# Mutating an antibody Fv against Maritalea ribosomal-protein-alanine N-acetyltransferase

The Fv covered a patch of Maritalea ribosomal-protein-alanine N-acetyltransferase formed mainly by the N-terminal segment, an alanine-rich helix and an acidic loop. All structures, and every gain, loss or retention of binding, were computed rather than measured.

Target sequence: MLKLATDRLYLRPPQMDDAAAIAAALSRYEVAKDMAHVPHPYSLEDAQAWLERQPQISPPYGQKFAIFTHEDQFCGMTGFTEREELPSLGYYMHPDFWGQGLMTEANWALIKWLFNGPGAPKITSGVFDYNIASLKVQQKLGFQTVGQSQVQSLAQNKEFAHIDTELTKDAFENAAPTLATLRKNT

Starting Fv: VH: QVHLVQSGSELKKPGASVKVSCKASGYTFTSGVIKWVRQAPGQGLEWMGWINSYTGKPAYAQGFTGRFVFSLDTSVDTAFLEISSLKTEDTGIYYCATRVPVEVDEYGRLKDTIDVWGRGTLVTVSS VL: QSVLTQPPSASGTPGQSVNISCSGSSSKIRDNYNYWYQQLPGTAPKLLIYRNNERPSGVPDRFSGSKSDTSASLAISGLRSEDEADYYCATLNKIKYTALFGGGTKLTVL

Binder residues carry H: (heavy chain) or L: (light chain), and target residues have no prefix. Numbering is sequential along each chain. Each candidate was made from the template, the best design at that point.

## Candidate 1: H:R109I

H:Arg109 in CDR-H3 lay against Leu2. The predicted effect of H:R109I on binding was favorable, and the candidate became the template.

Isoleucine kept the Leu2 contact and also reached Trp113, suggesting that this hydrophobic spot suited a branched, uncharged side chain. Elsewhere, L:Asn52 and L:Lys67 engaged Asp17, and the L:Ile95 backbone hydrogen-bonded to Gln73.

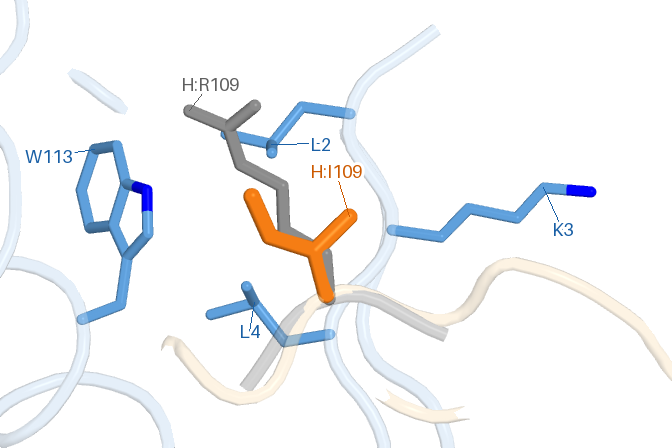
H:R109I is shown with the old side chain in gray, the new one in orange, and target residues Leu2, Lys3, Leu4 and Trp113 in blue. Dashes in these pictures mark polar contacts in a single prediction; a bond that most other predictions lack is treated as absent in the text.

## Candidate 2: L:P56Q

L:Pro56 in CDR-L2 had no lasting contact with the target. Modelled binding after L:P56Q was on par with that of the template, which was kept.

Glutamine made no consistent contact either, so the position probably mattered little. The L:Asn52 and L:Lys67 links to Asp17 and the H:Arg99 salt bridge to Asp72 disappeared without evident cost.

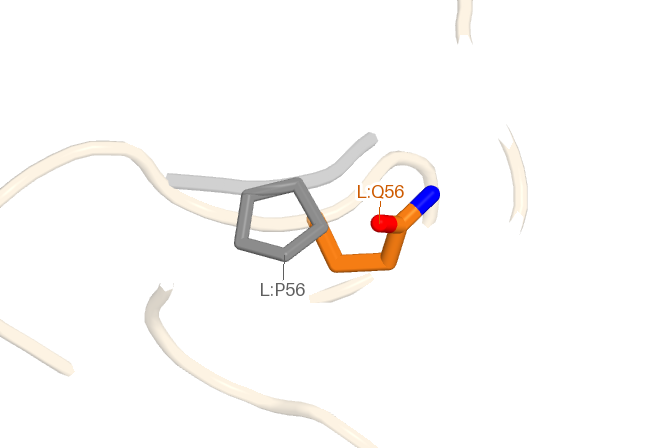
L:P56Q is shown with no target residue near enough to draw.

## Candidate 3: L:Y35R

L:Tyr35 in CDR-L1 hydrogen-bonded to Asp72. With L:Y35R, the Fv was predicted to bind the target less readily, and tyrosine stayed.

Arginine formed salt bridges with Glu71 and Asp72, and L:Tyr97 met the target's Phe97, but the L:Asn52 bond to Asp17 and the L:Ile95 bond to Gln73 were lost. Despite its complementary charge, the longer side chain may have disturbed the light chain's fit.

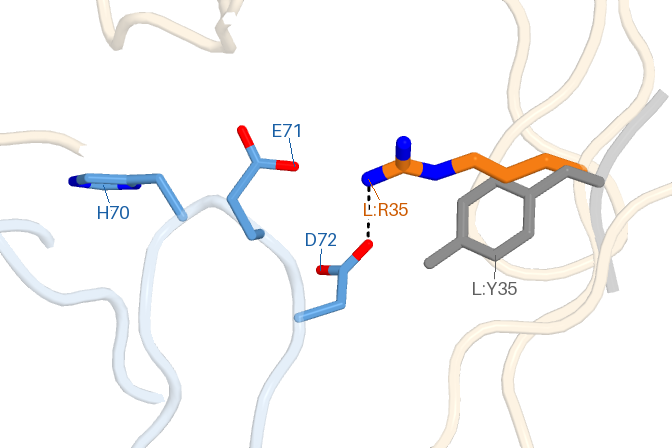
L:Y35R is shown beside His70, Glu71 and Asp72.

## Candidate 4: H:Y54G/H:L110E/L:R51K

H:Tyr54 contacted Arg8 and Thr186. H:Leu110 rested on Lys3 and Ala5, pairing backbones with Lys3, while L:Arg51 hydrogen-bonded to Tyr10 and formed a salt bridge with Asp72. The computed verdict on the triple mutation was strongly detrimental, and it was dropped.

No reliable pose emerged. Removing an aromatic ring, charging a packing residue and shortening a basic side chain could each have contributed.

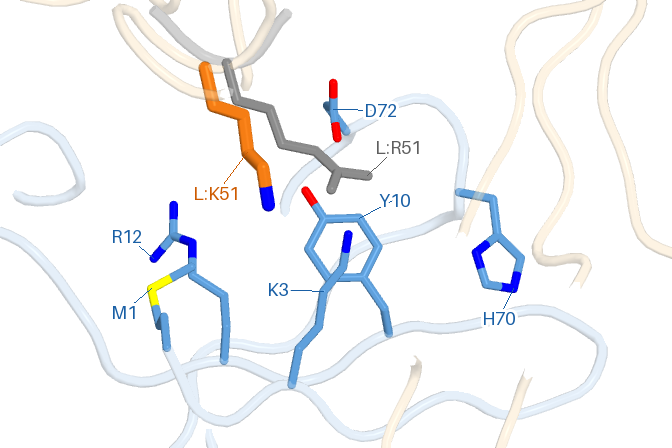
L:R51K, one of the three mutations, is shown with Lys3, Tyr10, Arg12, His70 and Asp72.

## Candidate 5: H:I109L

H:Ile109 touched Leu2 and Trp113. As a variant of the template, H:I109L was a weaker predicted binder and was set aside.

Leucine contacted Leu4 instead, and the L:Ile95 bond to Gln73 was lost. Because these side chains are similarly hydrophobic isomers, the position of the branch probably made the difference.

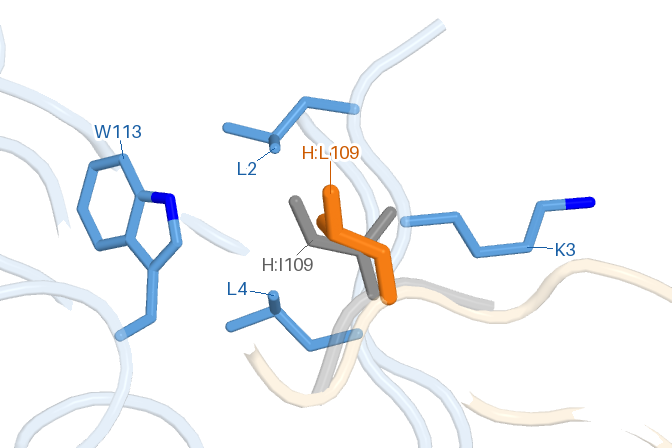
H:I109L is shown among Leu2, Lys3, Leu4 and Trp113.

## Candidate 6: H:P101H/H:L110T/L:Y97K

H:Pro101 sat against His70, and H:Leu110 against Lys3 and Ala5. L:Tyr97 hydrogen-bonded to Glu71 and touched Gln73. The predicted change in binding was a large decrease, so the template stood.

The complex could not be modelled with confidence, and no single mutation could be blamed. Polar replacements at the two CDR-H3 positions may have spoiled that loop's shape or packing.

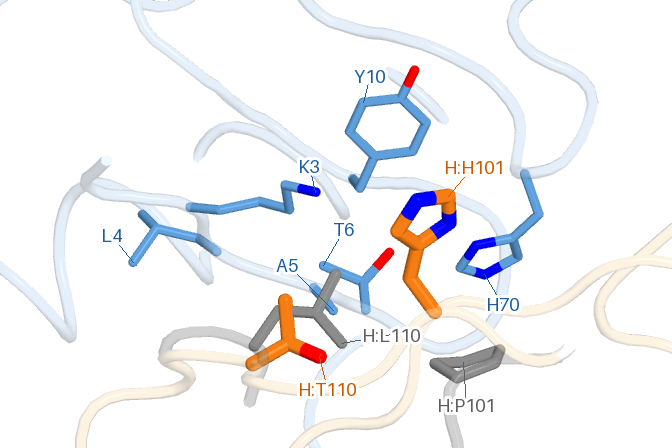
H:L110T and H:P101H are shown with Lys3, Leu4, Ala5, Thr6, Tyr10 and His70.

## Candidate 7: L:K94L

L:Lys94 in CDR-L3 formed salt bridges with Asp17 and Asp18 and paired backbones with Phe74, though it lay near the positive Arg12. The modelled effect of L:K94L on binding was detrimental, and lysine was retained.

Leucine touched only Ala21, and L:Lys67 also lost its salt bridge to Asp17. Lysine's attraction to the aspartates apparently outweighed any repulsion from Arg12.

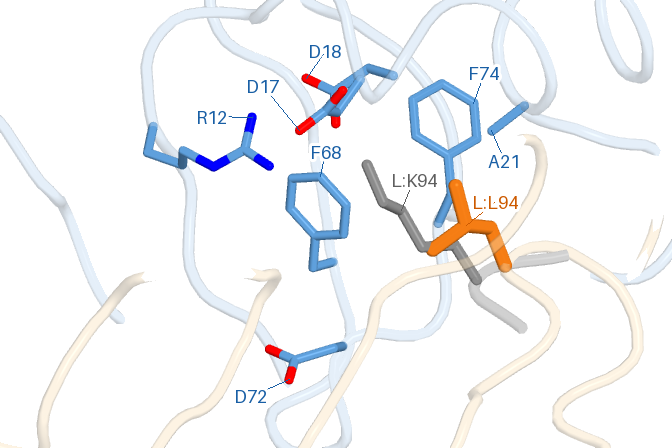
L:K94L is shown near Arg12, Asp17, Asp18, Ala21 and Phe74.

## Candidate 8: L:Y97G

L:Tyr97 in CDR-L3 lay against Glu71 and Gln73, hydrogen-bonding to the former. Predicted binding after L:Y97G was better than that of the template, and the mutation was carried forward.

Glycine only grazed Gln73, but the neighboring L:Lys96 backbone gained a hydrogen bond to it. Removing the ring may have let the loop settle more comfortably. The contacts explained the gain only partly, since H:Ile109 lost Trp113 and L:Asn52 lost Asp17.

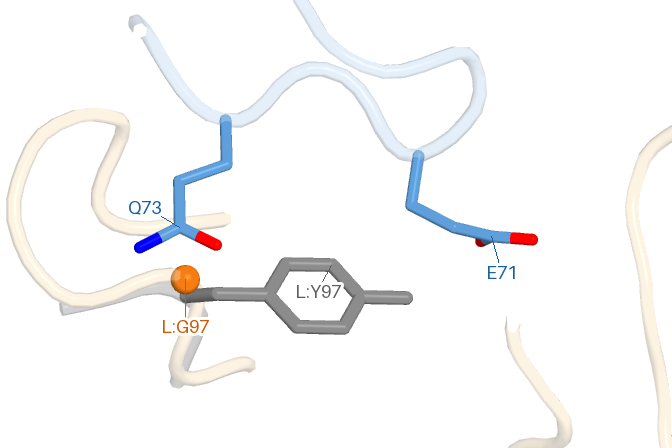
L:Y97G is shown beside Glu71 and Gln73.

## Candidate 9: L:R51K

L:Arg51 in CDR-L2 leaned on Tyr10 and formed a salt bridge with Asp72, close to Lys3. With L:R51K alone, the Fv was expected to bind less readily, so arginine remained.

Lysine still touched Tyr10 and Asp72 and stayed near the like-charged Lys3, but the salt bridge was gone. Reaching the carboxylate probably required arginine's length and broad guanidinium group.

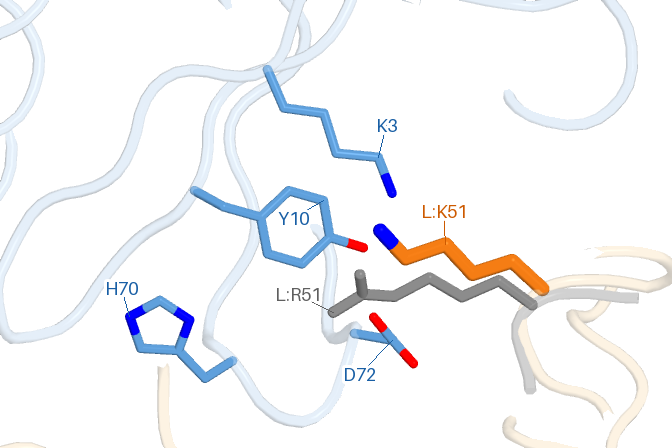
L:R51K is shown with Lys3, Tyr10, His70 and Asp72.

## Candidate 10: H:S31P/H:N52G/L:K94L

H:Ser31 contacted Asp7, H:Asn52 brushed Gln100, and L:Lys94 engaged Asp17, Asp18 and Phe74. The computed verdict on this variant was severely detrimental, and it was discarded.

No dependable pose was found. L:K94L had already been unfavorable alone, and the proline and glycine may have added to the cost by altering the CDR-H1 and CDR-H2 backbones.

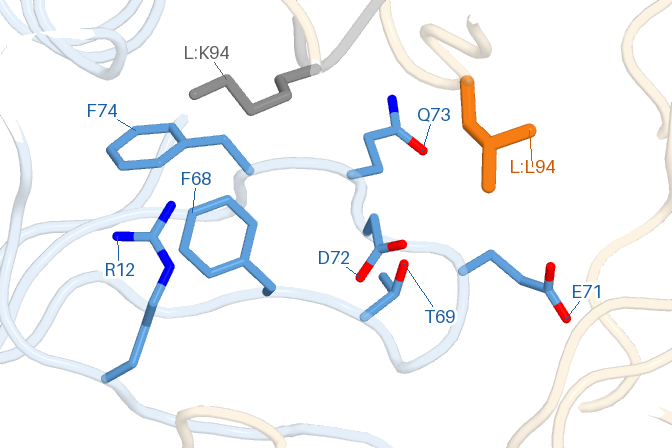
L:K94L is shown on the earlier design's pose, near Arg12, Phe68, Asp72, Gln73 and Phe74.

## Candidate 11: H:I34M/L:Y33F/L:K96N

H:Ile34 had no persistent target contact. L:Tyr33 hydrogen-bonded to Arg12 and touched Asp72, and the L:Lys96 backbone bonded to Gln73. This variant was a stronger predicted binder and became the template.

L:Phe33 kept Asp72 and traded the Arg12 bond for packing against Phe68, while H:Ile109 regained Trp113. H:Met34 stayed off the interface, and L:Asn96 scarcely reached Gln73. Better nonpolar packing was a plausible cause, but none of the mutations was tested alone.

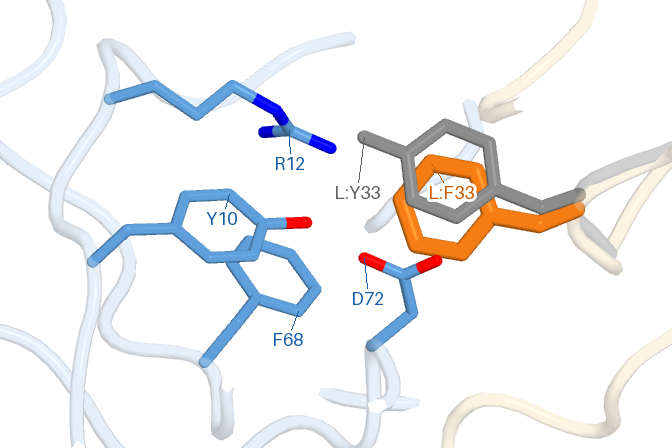
L:Y33F is shown with Tyr10, Arg12, Phe68 and Asp72.

## Candidate 12: H:P101V

H:Pro101 in CDR-H3 rested on His70. The predicted change in binding for H:P101V was negligible, and proline was kept.

Valine made the same contact, although H:Tyr54 and H:Thr55 lost touch with Gln100. Another small nonpolar residue seemed able to stand in for the ring.

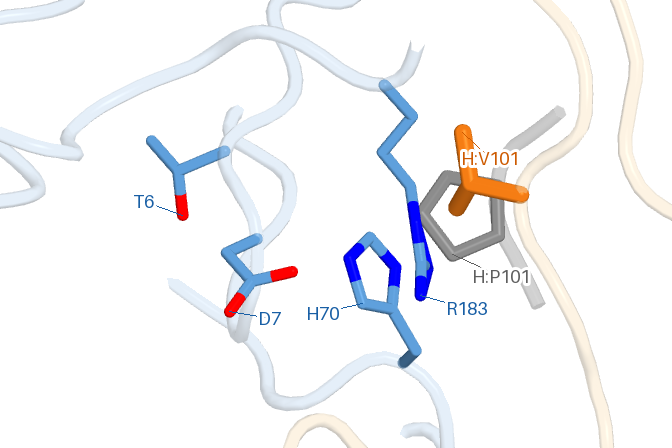
H:P101V is shown with Thr6, Asp7, His70 and Arg183.

## Candidate 13: H:V33A

H:Val33 in CDR-H1 touched Glu71. The computed effect of H:V33A on binding was neutral, leaving the template unchanged.

Alanine still reached Glu71, so valine's extra bulk appeared dispensable. H:Lys35 lost its packing against Glu71, while L:Asn52 regained its bond to Asp17.

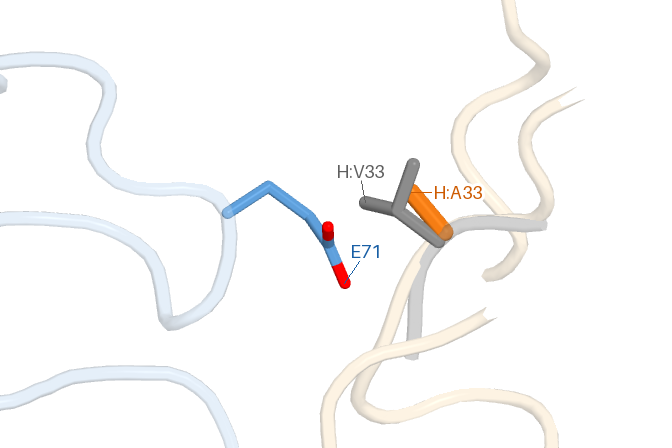
H:V33A is shown beside Glu71.

## Candidate 14: L:D31G

L:Asp31 in CDR-L1 made only glancing contact with Asp17. Modelled binding after L:D31G was on par with that of the template, and the mutation was not adopted.

Glycine's contact was also marginal. Any repulsion between the aspartates had probably been too weak to matter.

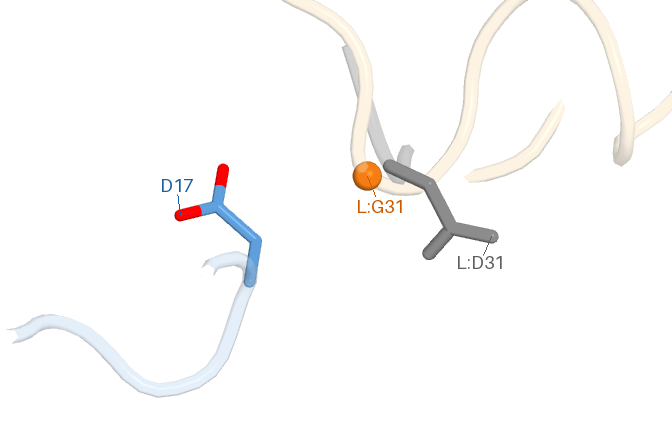
L:D31G is shown beside Asp17.

## The best design and what the target favored

Candidate 11 was the best design. It carried H:I34M/H:R109I/L:Y33F/L:K96N/L:Y97G, had a confidently modelled interface, and was predicted to bind far better than the starting Fv.

Final Fv: VH: QVHLVQSGSELKKPGASVKVSCKASGYTFTSGVMKWVRQAPGQGLEWMGWINSYTGKPAYAQGFTGRFVFSLDTSVDTAFLEISSLKTEDTGIYYCATRVPVEVDEYGILKDTIDVWGRGTLVTVSS VL: QSVLTQPPSASGTPGQSVNISCSGSSSKIRDNFNYWYQQLPGTAPKLLIYRNNERPSGVPDRFSGSKSDTSASLAISGLRSEDEADYYCATLNKINGTALFGGGTKLTVL

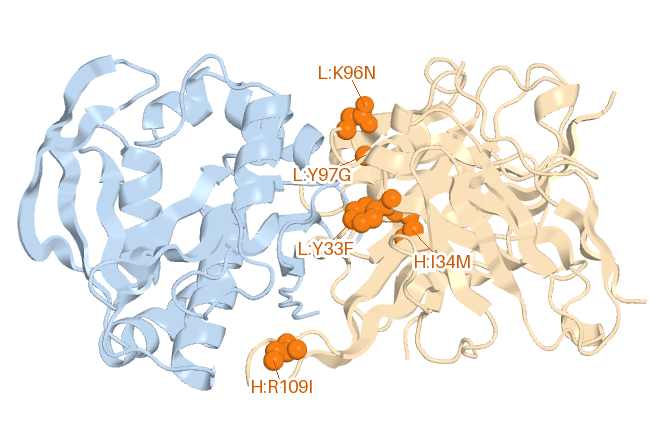
The final complex is shown with the target in pale blue, the binder in pale orange, and side chains that differ from the start as orange spheres.

Along the N-terminal segment, the predictions favored isoleucine at H:109, against Leu2 and Trp113, flanked by backbone pairing of H:Gly108 with Ala5 and H:Leu110 with Lys3. At the acidic sites they favored arginine at L:51 and tyrosine at L:35 for Asp72, and lysine at L:94 for Asp17 and Asp18. H:Lys35 and H:Arg99 also formed salt bridges with the acidic loop but were never varied. Glycine was preferred to tyrosine at L:97, and phenylalanine at L:33 belonged to a favorable combination.

Small nonpolar residues sufficed at H:33 and H:101, and the mutations at L:31 and L:56 made little difference. The predictions argued against leucine at H:109 or L:94, lysine at L:51, arginine at L:35, and the combinations that replaced H:Leu110 or L:Lys94 together with other interface residues.